# Engineering a minibinder against NrdH-redoxin

The target is NrdH-redoxin from *Rheinheimera*.

Target sequence: MSATPLVLYSTWGCHLCEEAQSLLTQQQLSFTVLDIVDDPVAFAKFRTSIPVLGAGFQYLYWPFDQESLRDFINEHSLQGK

Starting binder sequence: GEEPEEEEFESLTIGVKVGGKKYKSVEIDPSEIKSEEEAEELIEDFIEYARENFPVGTKVKIWYLAIDPDGRPFIVKLITFTLEQ

All structures and binding changes described here are computational predictions, not measurements.

## The central strands and their neighbors

The first variant applies Y23N/K24I/L65M to the starting design, our initial baseline. Binder L65 rests against target T11, G13 and C14, while Y23 and K24 only graze target W12. With these replacements, the binder is predicted to bind worse. No reliable complex emerges, so contacts cannot show which replacement is responsible.

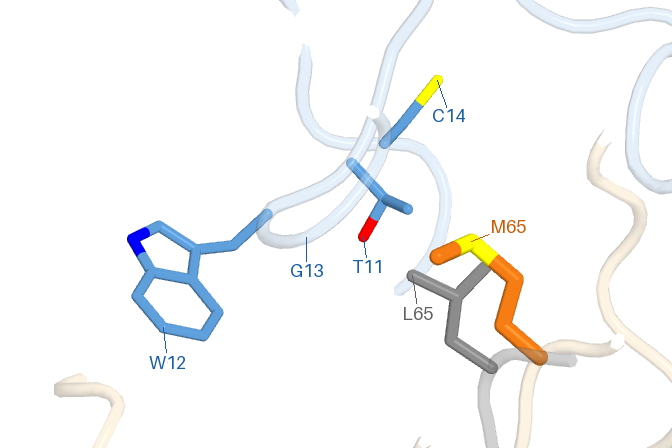
L65M beside target T11, W12, G13 and C14, with the old side chain gray, the new one orange and target residues blue. Each close-up shows one of several predicted models, with close polar atoms joined by dashes; the text goes by what most predictions agree on, which may be fewer bonds.

Y23R/V76A alters two marginal contacts, Y23 with target W12 and V76 with target R47. Predicted binding improves greatly, and this variant becomes the baseline. R23 has no stable partner, and A76 still just brushes target R47. Binder K61 trades its salt bridge to target D38 for packing on target V37, and binder R72 loses a hydrogen bond to the target S49 backbone. These changes do not explain so large a gain.

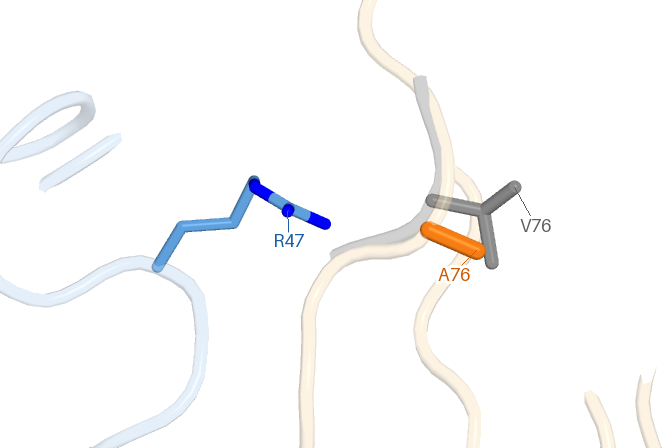
V76A beside target R47.

In K34Y/T58S/P73A/E84S, only P73 starts at the interface, lying against target C14, L16 and I50. The modelled grip loosens, and the baseline stays. Alanine has the backbone NH that proline lacks, and A73 forms a backbone hydrogen bond with target I50, but it packs against that residue alone. Binder K22 and S25 also leave target W12, so lost packing may outweigh the new bonding.

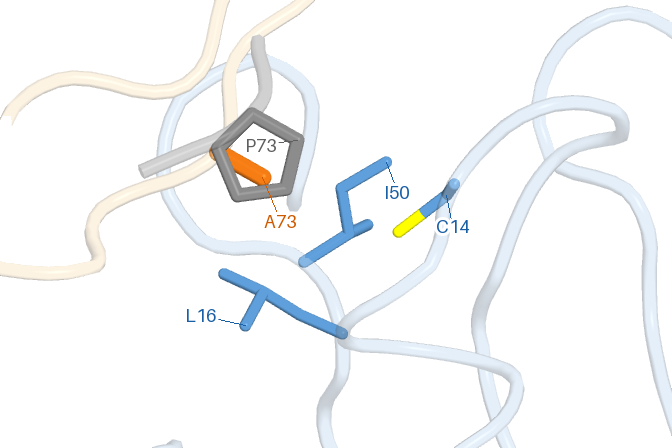
P73A beside target C14, L16 and I50.

Next comes L12V/K22P/S25K/R72E. Binder K22 and S25 lie against target W12, R72 skims target L16 and S49, and L12 has no steady contact. The set is computed to hurt binding and is dropped. P22 and K25 keep the tryptophan contact, while E72 loses touch with the target. The charge reversal or a change within the binder could be responsible, but neither is isolated.

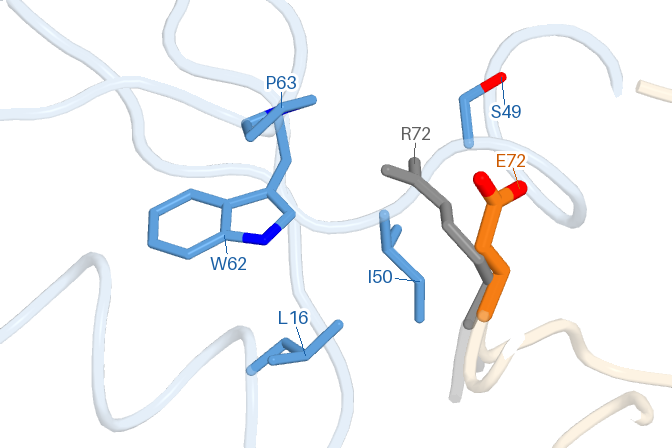
R72E near target L16, S49, I50 and W62.

G15A/S25L/L65V/P73A combines a glycine that touches no target residue with S25, L65 and P73, whose target partners include W12, C14 and I50, respectively. Swapping these in is expected to leave an about equally good binder, so the baseline stands. A15 reaches target W12 as L25 leaves it, V65 loses target G13, and A73 bonds to the target I50 backbone. Binder K22 gains salt bridges to target D35 and D38, while binder K17 loses its bridge to the former. Gains and losses plausibly cancel.

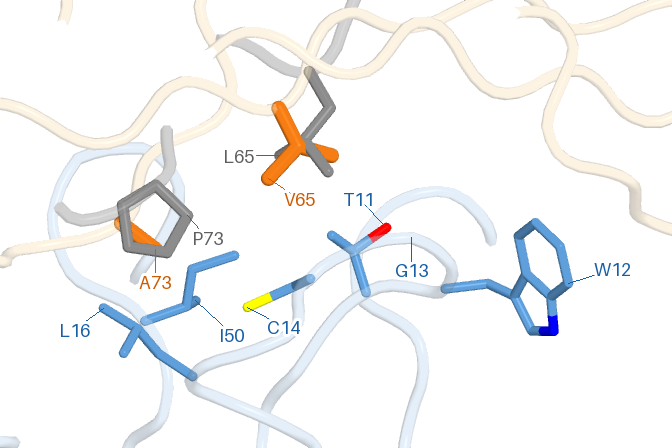
P73A and L65V beside target T11 through C14, L16 and I50.

L65T/R72F replaces the leucine covering target T11, G13 and C14 and the arginine near target L16 and S49. The predicted change in binding is a large decrease, and the pair is discarded. The binder cannot be placed with confidence. A polar threonine may suit this patch poorly, although F72 could also be the cause.

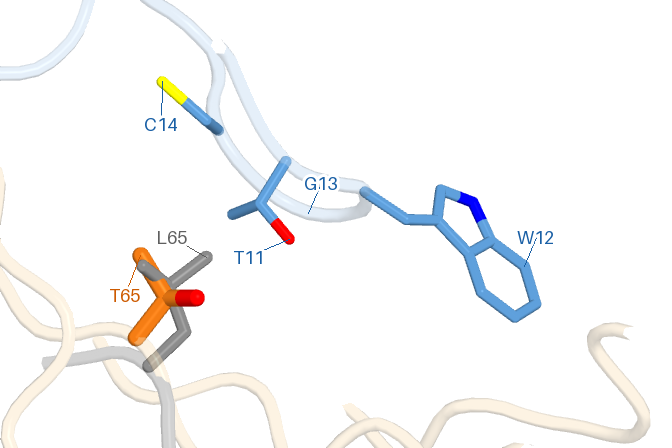
L65T beside target T11, W12, G13 and C14.

L65V/P73A trims two side chains that both touch target C14. With this pair in place, the model suggests poorer binding, and the baseline is kept. V65 loses target T11, and A73 gives up target C14 and L16 while bonding to the target I50 backbone. Binder W63 gains hydrogen bonds and K61 regains its salt bridge, but these apparently do not compensate for the thinner packing here.

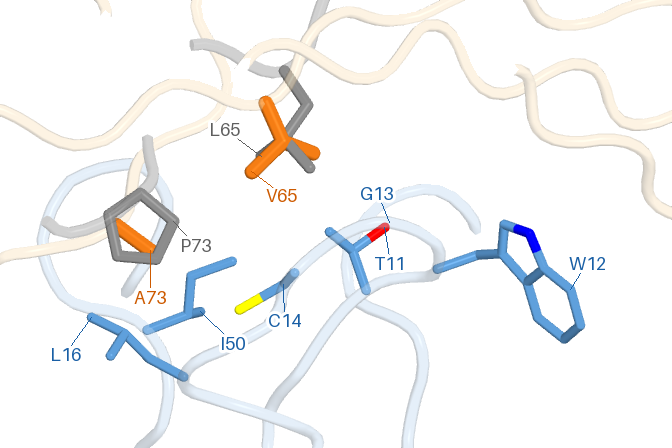
L65V and P73A with target T11 through C14, L16 and I50.

## Around target W12 and I50

S25K/W63Y changes two binder residues that lean on target W12, with W63 also meeting target V37. Computed binding deteriorates sharply, and the variant is set aside. K25 keeps its contact. Y63 holds target V37 and hydrogen-bonds to the target W12 backbone, but no longer packs against that residue. Tyrosine may fit this surface less well than the broader tryptophan.

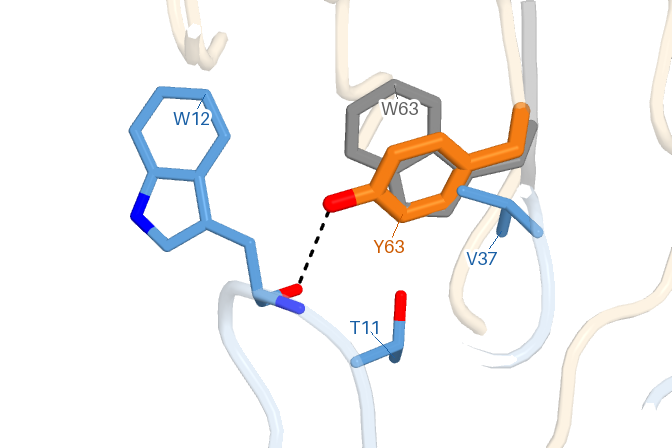
W63Y beside target T11, W12 and V37.

The binder is next altered by K22P/S25K/P73A/T82R. K22 and S25 flank target W12, P73 covers target C14, L16 and I50, and T82 has no stable partner. The predicted grip tightens, and all four replacements enter the baseline. P22 and K25 stay on target W12, and A73 makes its backbone bond to target I50. Binder I67 now meets target L16, and W63 bonds to target T11, although L65 loses target G13. I67 may restore packing that the proline supplied, so the value of P73A seems to depend on its surroundings.

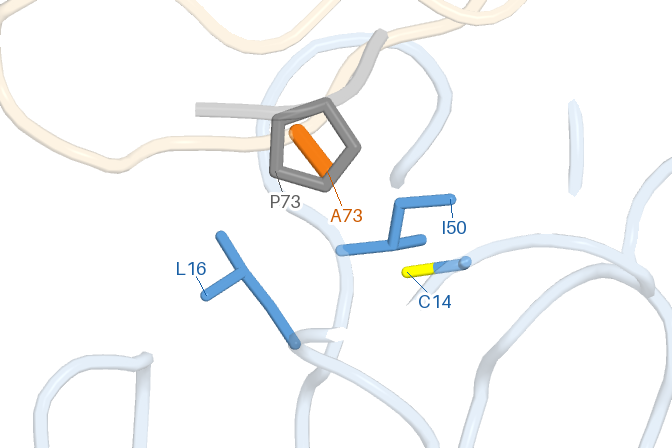
P73A with target C14, L16 and I50.

In G15A/L65V/P69L, only L65 begins with steady contacts, to target T11 and C14. The combination is computed to help binding and becomes the baseline. A15 sets its methyl group against target W12, and V65 spans target T11, G13 and C14. Binder K61 recovers its salt bridge to target D38 and W63 bonds to the target W12 backbone, while K17 and K61 stop packing against target V37. A closer fit around the target loop is a likely reason, though no single replacement can take the credit.

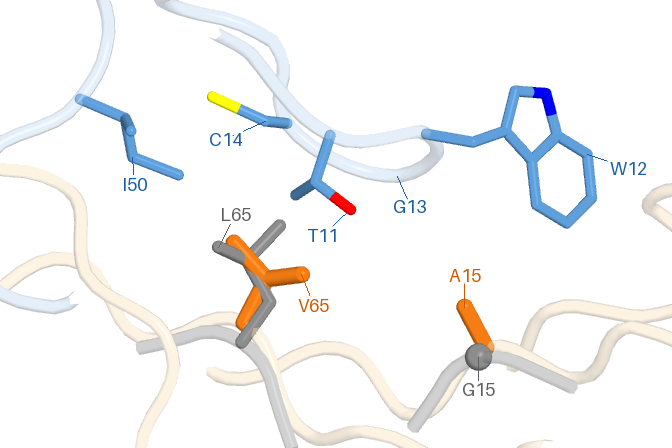
L65V and G15A beside target T11 through C14 and I50.

E40D/Y64M/R72E changes two residues without steady contacts and the arginine that grazes target L16. Swapping these in is expected to leave a weaker binder, so they are not kept. E72 only brushes target T48, and binder V65 loses target T11. Both variants containing E72 fall behind, which hints that an acid is unwelcome here, but each carries other replacements.

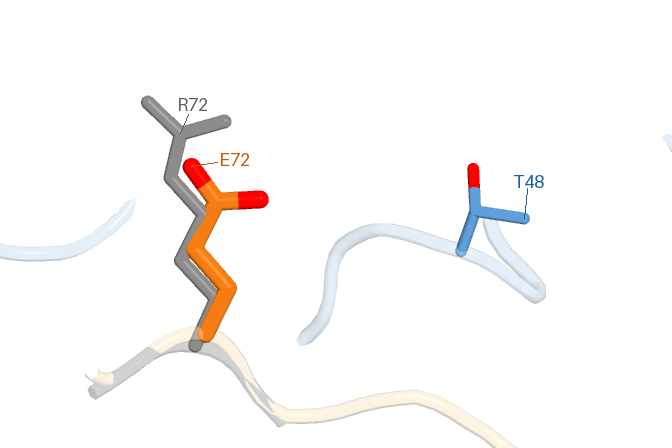
R72E near target T48.

## The acidic patch and the binder's fourth strand

K17N/A73M replaces the lysine paired with target D35 and D38 and the alanine bonded to target I50. The computed change in binding is a steep decrease, and the baseline holds. N17 makes no lasting contact. M73 reaches target C14, H15 and L16 but loses both its packing and its backbone bond with target I50. The new contacts probably cannot repay the loss of that bond and the salt bridges.

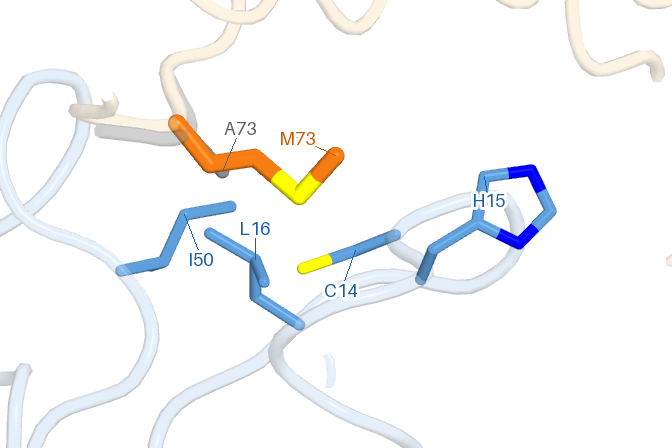
A73M beside target C14, H15, L16 and I50.

K17E/F74H/I75A/A76G changes the same lysine and a stretch of the fourth strand. F74 rests on target T48, I75 nestles among target T11, I36 and F43, and A76 skims target R47. With these in place, the binder is predicted to bind far worse, and the set is rejected. E17 puts a negative charge near target D38. H74 keeps its contact, and A75 retains its backbone bonds to target R47 but loses the isoleucine's packing. Binder A73 also loses its bond to target I50. Charge repulsion and a vacated hydrophobic site are both likely costs.

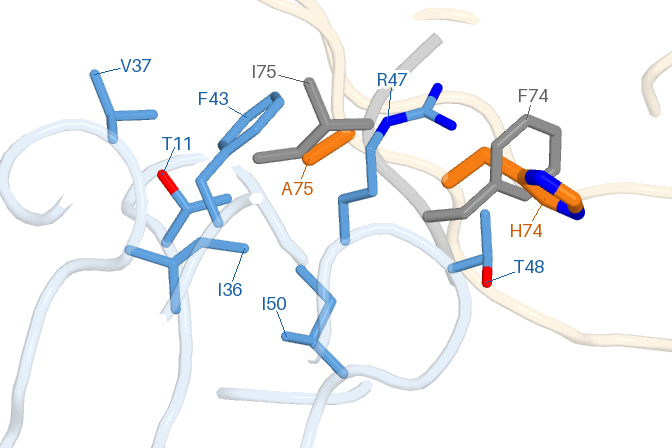
I75A and F74H among target T11, I36, F43, R47 and T48.

## Between target T11 and V37

In E8K/W63Y, E8 has no steady target contact, whereas W63 packs against target W12 and V37 and hydrogen-bonds to target T11 and the W12 backbone. Modelled binding deteriorates, leaving the baseline unchanged. Y63 reproduces those interactions and also packs against target T11, which binder V65 no longer touches. Keeping the same partners may not mean fitting them equally well.

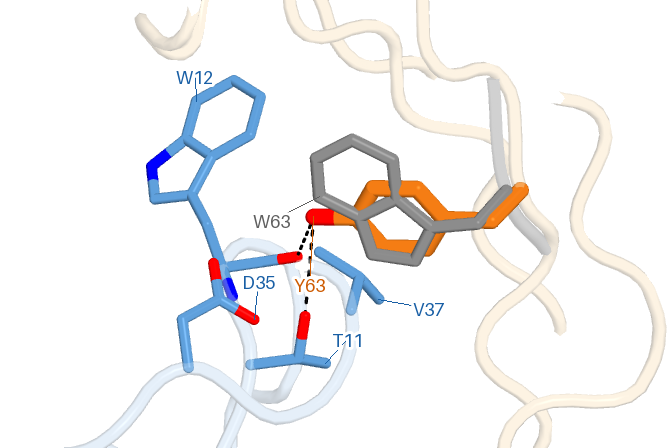
W63Y beside target T11, W12, D35 and V37.

P30K/T58S/W63Y replaces that tryptophan again, now alongside two binder residues that lack stable contacts. The predicted grip loosens, and the variant is dropped. Y63 makes the same contacts as in the preceding variant, but this time the loss is the salt bridge from binder K61 to target D38. The shared tyrosine is a likelier common cause than either lost contact.

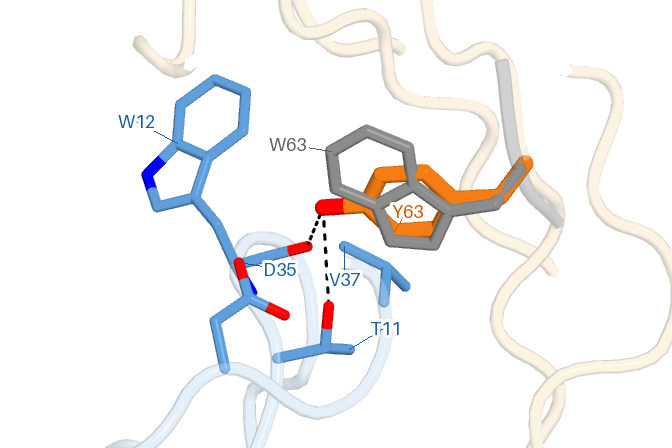
W63Y with target T11, W12, D35 and V37.

P30R/W63Y changes the same noncontacting loop proline and the tryptophan lying on target W12 and V37. The pair is computed to hurt binding and is not adopted. Y63 again keeps the hydrogen bonds, while binder V65 loses target T11. W63Y is never tested alone, but its decline with every set of partners suggests that the larger indole ring fills this site better.

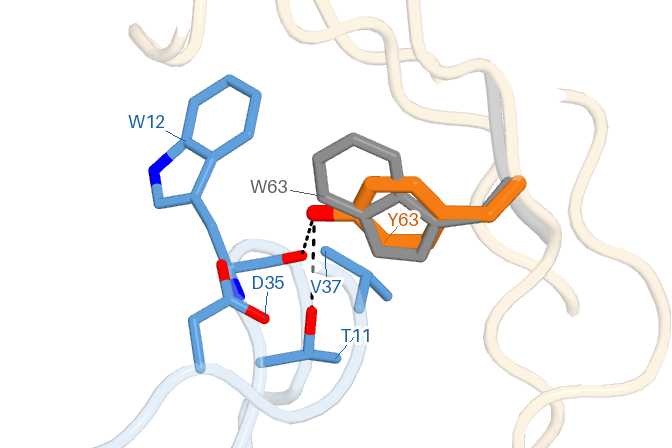
W63Y near target T11, W12, D35 and V37.

## The target's C14 loop and F43 patch

A15I/K61R/V65T/F74L alters residues across the interface. A15 touches target W12, K61 engages target D38 and the V37 backbone, V65 covers target T11, G13 and C14, and F74 meets target T48. Swapping these in is expected to leave a much weaker binder, so the baseline remains. Each new residue keeps its partners, while I15 adds target G13 and T65 bonds to the target W12 backbone. However, binder W63 loses its own bond to that backbone, and K25 leaves target W12. Crowding or added polarity may disturb the fit, though the contacts hardly explain the size of the drop.

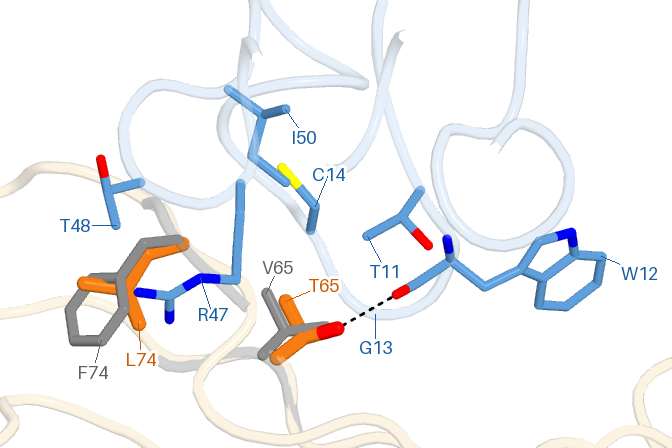
V65T and F74L beside target T11 through C14, R47, T48 and I50.

K24R/V65K/L78P replaces K24, at the fringe of target W12, V65, on target T11, G13 and C14, and L78, against target V37 and F43. The predicted change in binding is a large decrease, and none is retained. No dependable bound arrangement is found. Lysine would bring a long, charged chain into a snug site, and proline could disrupt the fourth strand, so either may contribute.

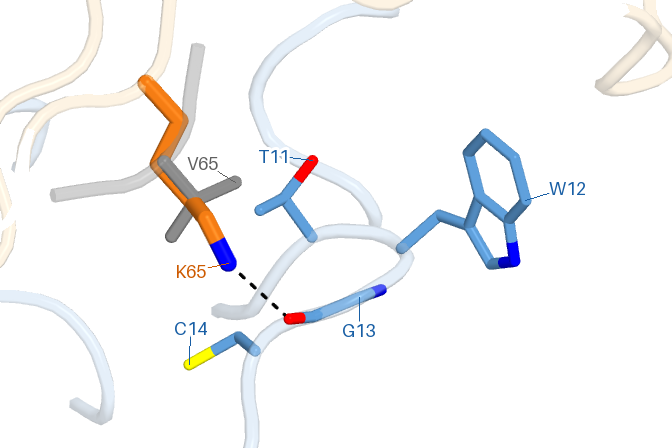
V65K beside target T11, W12, G13 and C14.

K61Y/F74M/I75E changes the lysine paired with target D38, the phenylalanine on target T48 and the isoleucine among target T11, I36 and F43. With these replacements, the model suggests far poorer binding, and the baseline stands. The complex is too uncertain to assign contacts. Burying glutamate in a largely hydrophobic site is probably costly, and tyrosine cannot supply the lysine's salt bridge.

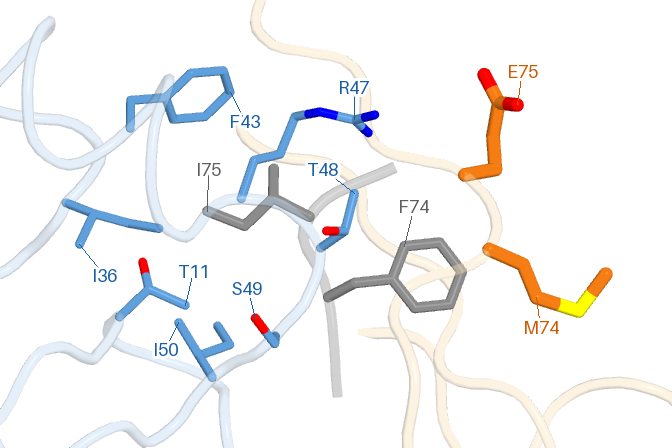
I75E and F74M, laid onto the baseline's pose, near target T11, I36, F43, R47 and T48.

## The whole interface

The best design is the baseline established by G15A/L65V/P69L. It differs from the start by G15A/K22P/Y23R/S25K/L65V/P69L/P73A/V76A/T82R, is predicted to bind far better, and has a confidently modelled interface.

Final binder sequence: GEEPEEEEFESLTIAVKVGGKPRKKVEIDPSEIKSEEEAEELIEDFIEYARENFPVGTKVKIWYVAIDLDGRAFIAKLITFRLEQ

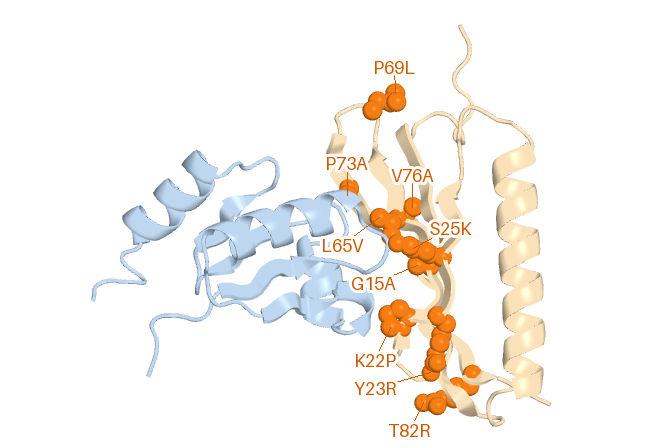
The final complex, with the target pale blue, the binder pale orange and side chains that differ from the start as orange spheres.

The predictions favor a binder that fits closely around the target loop from T11 to C14. Binder A15, P22, K25 and W63 surround target W12, with tryptophan preferred to tyrosine at position 63. Position 65 suits a branched nonpolar residue, valine in the final context. Binder K17 and K61 supply positive charge opposite the target's acidic D35 and D38.

Along the fourth strand, the predictions favor backbone pairing supported by hydrophobic side chains. Binder A73 bonds to target I50, and fares best in designs where binder I67 covers target L16. Binder F74 rests on target T48, I75 bonds to target R47 while filling the site at target T11, I36 and F43, and L78 covers target V37 and F43.

The modelled outcomes argue against removing the positive charge at binder positions 17, 61 or 72, placing bulky residues at 15 or 73, making 65 polar or charged, shrinking or charging I75, and putting proline at 78. Because every variant combines replacements, these preferences are inferences, and each may depend on the residues around it.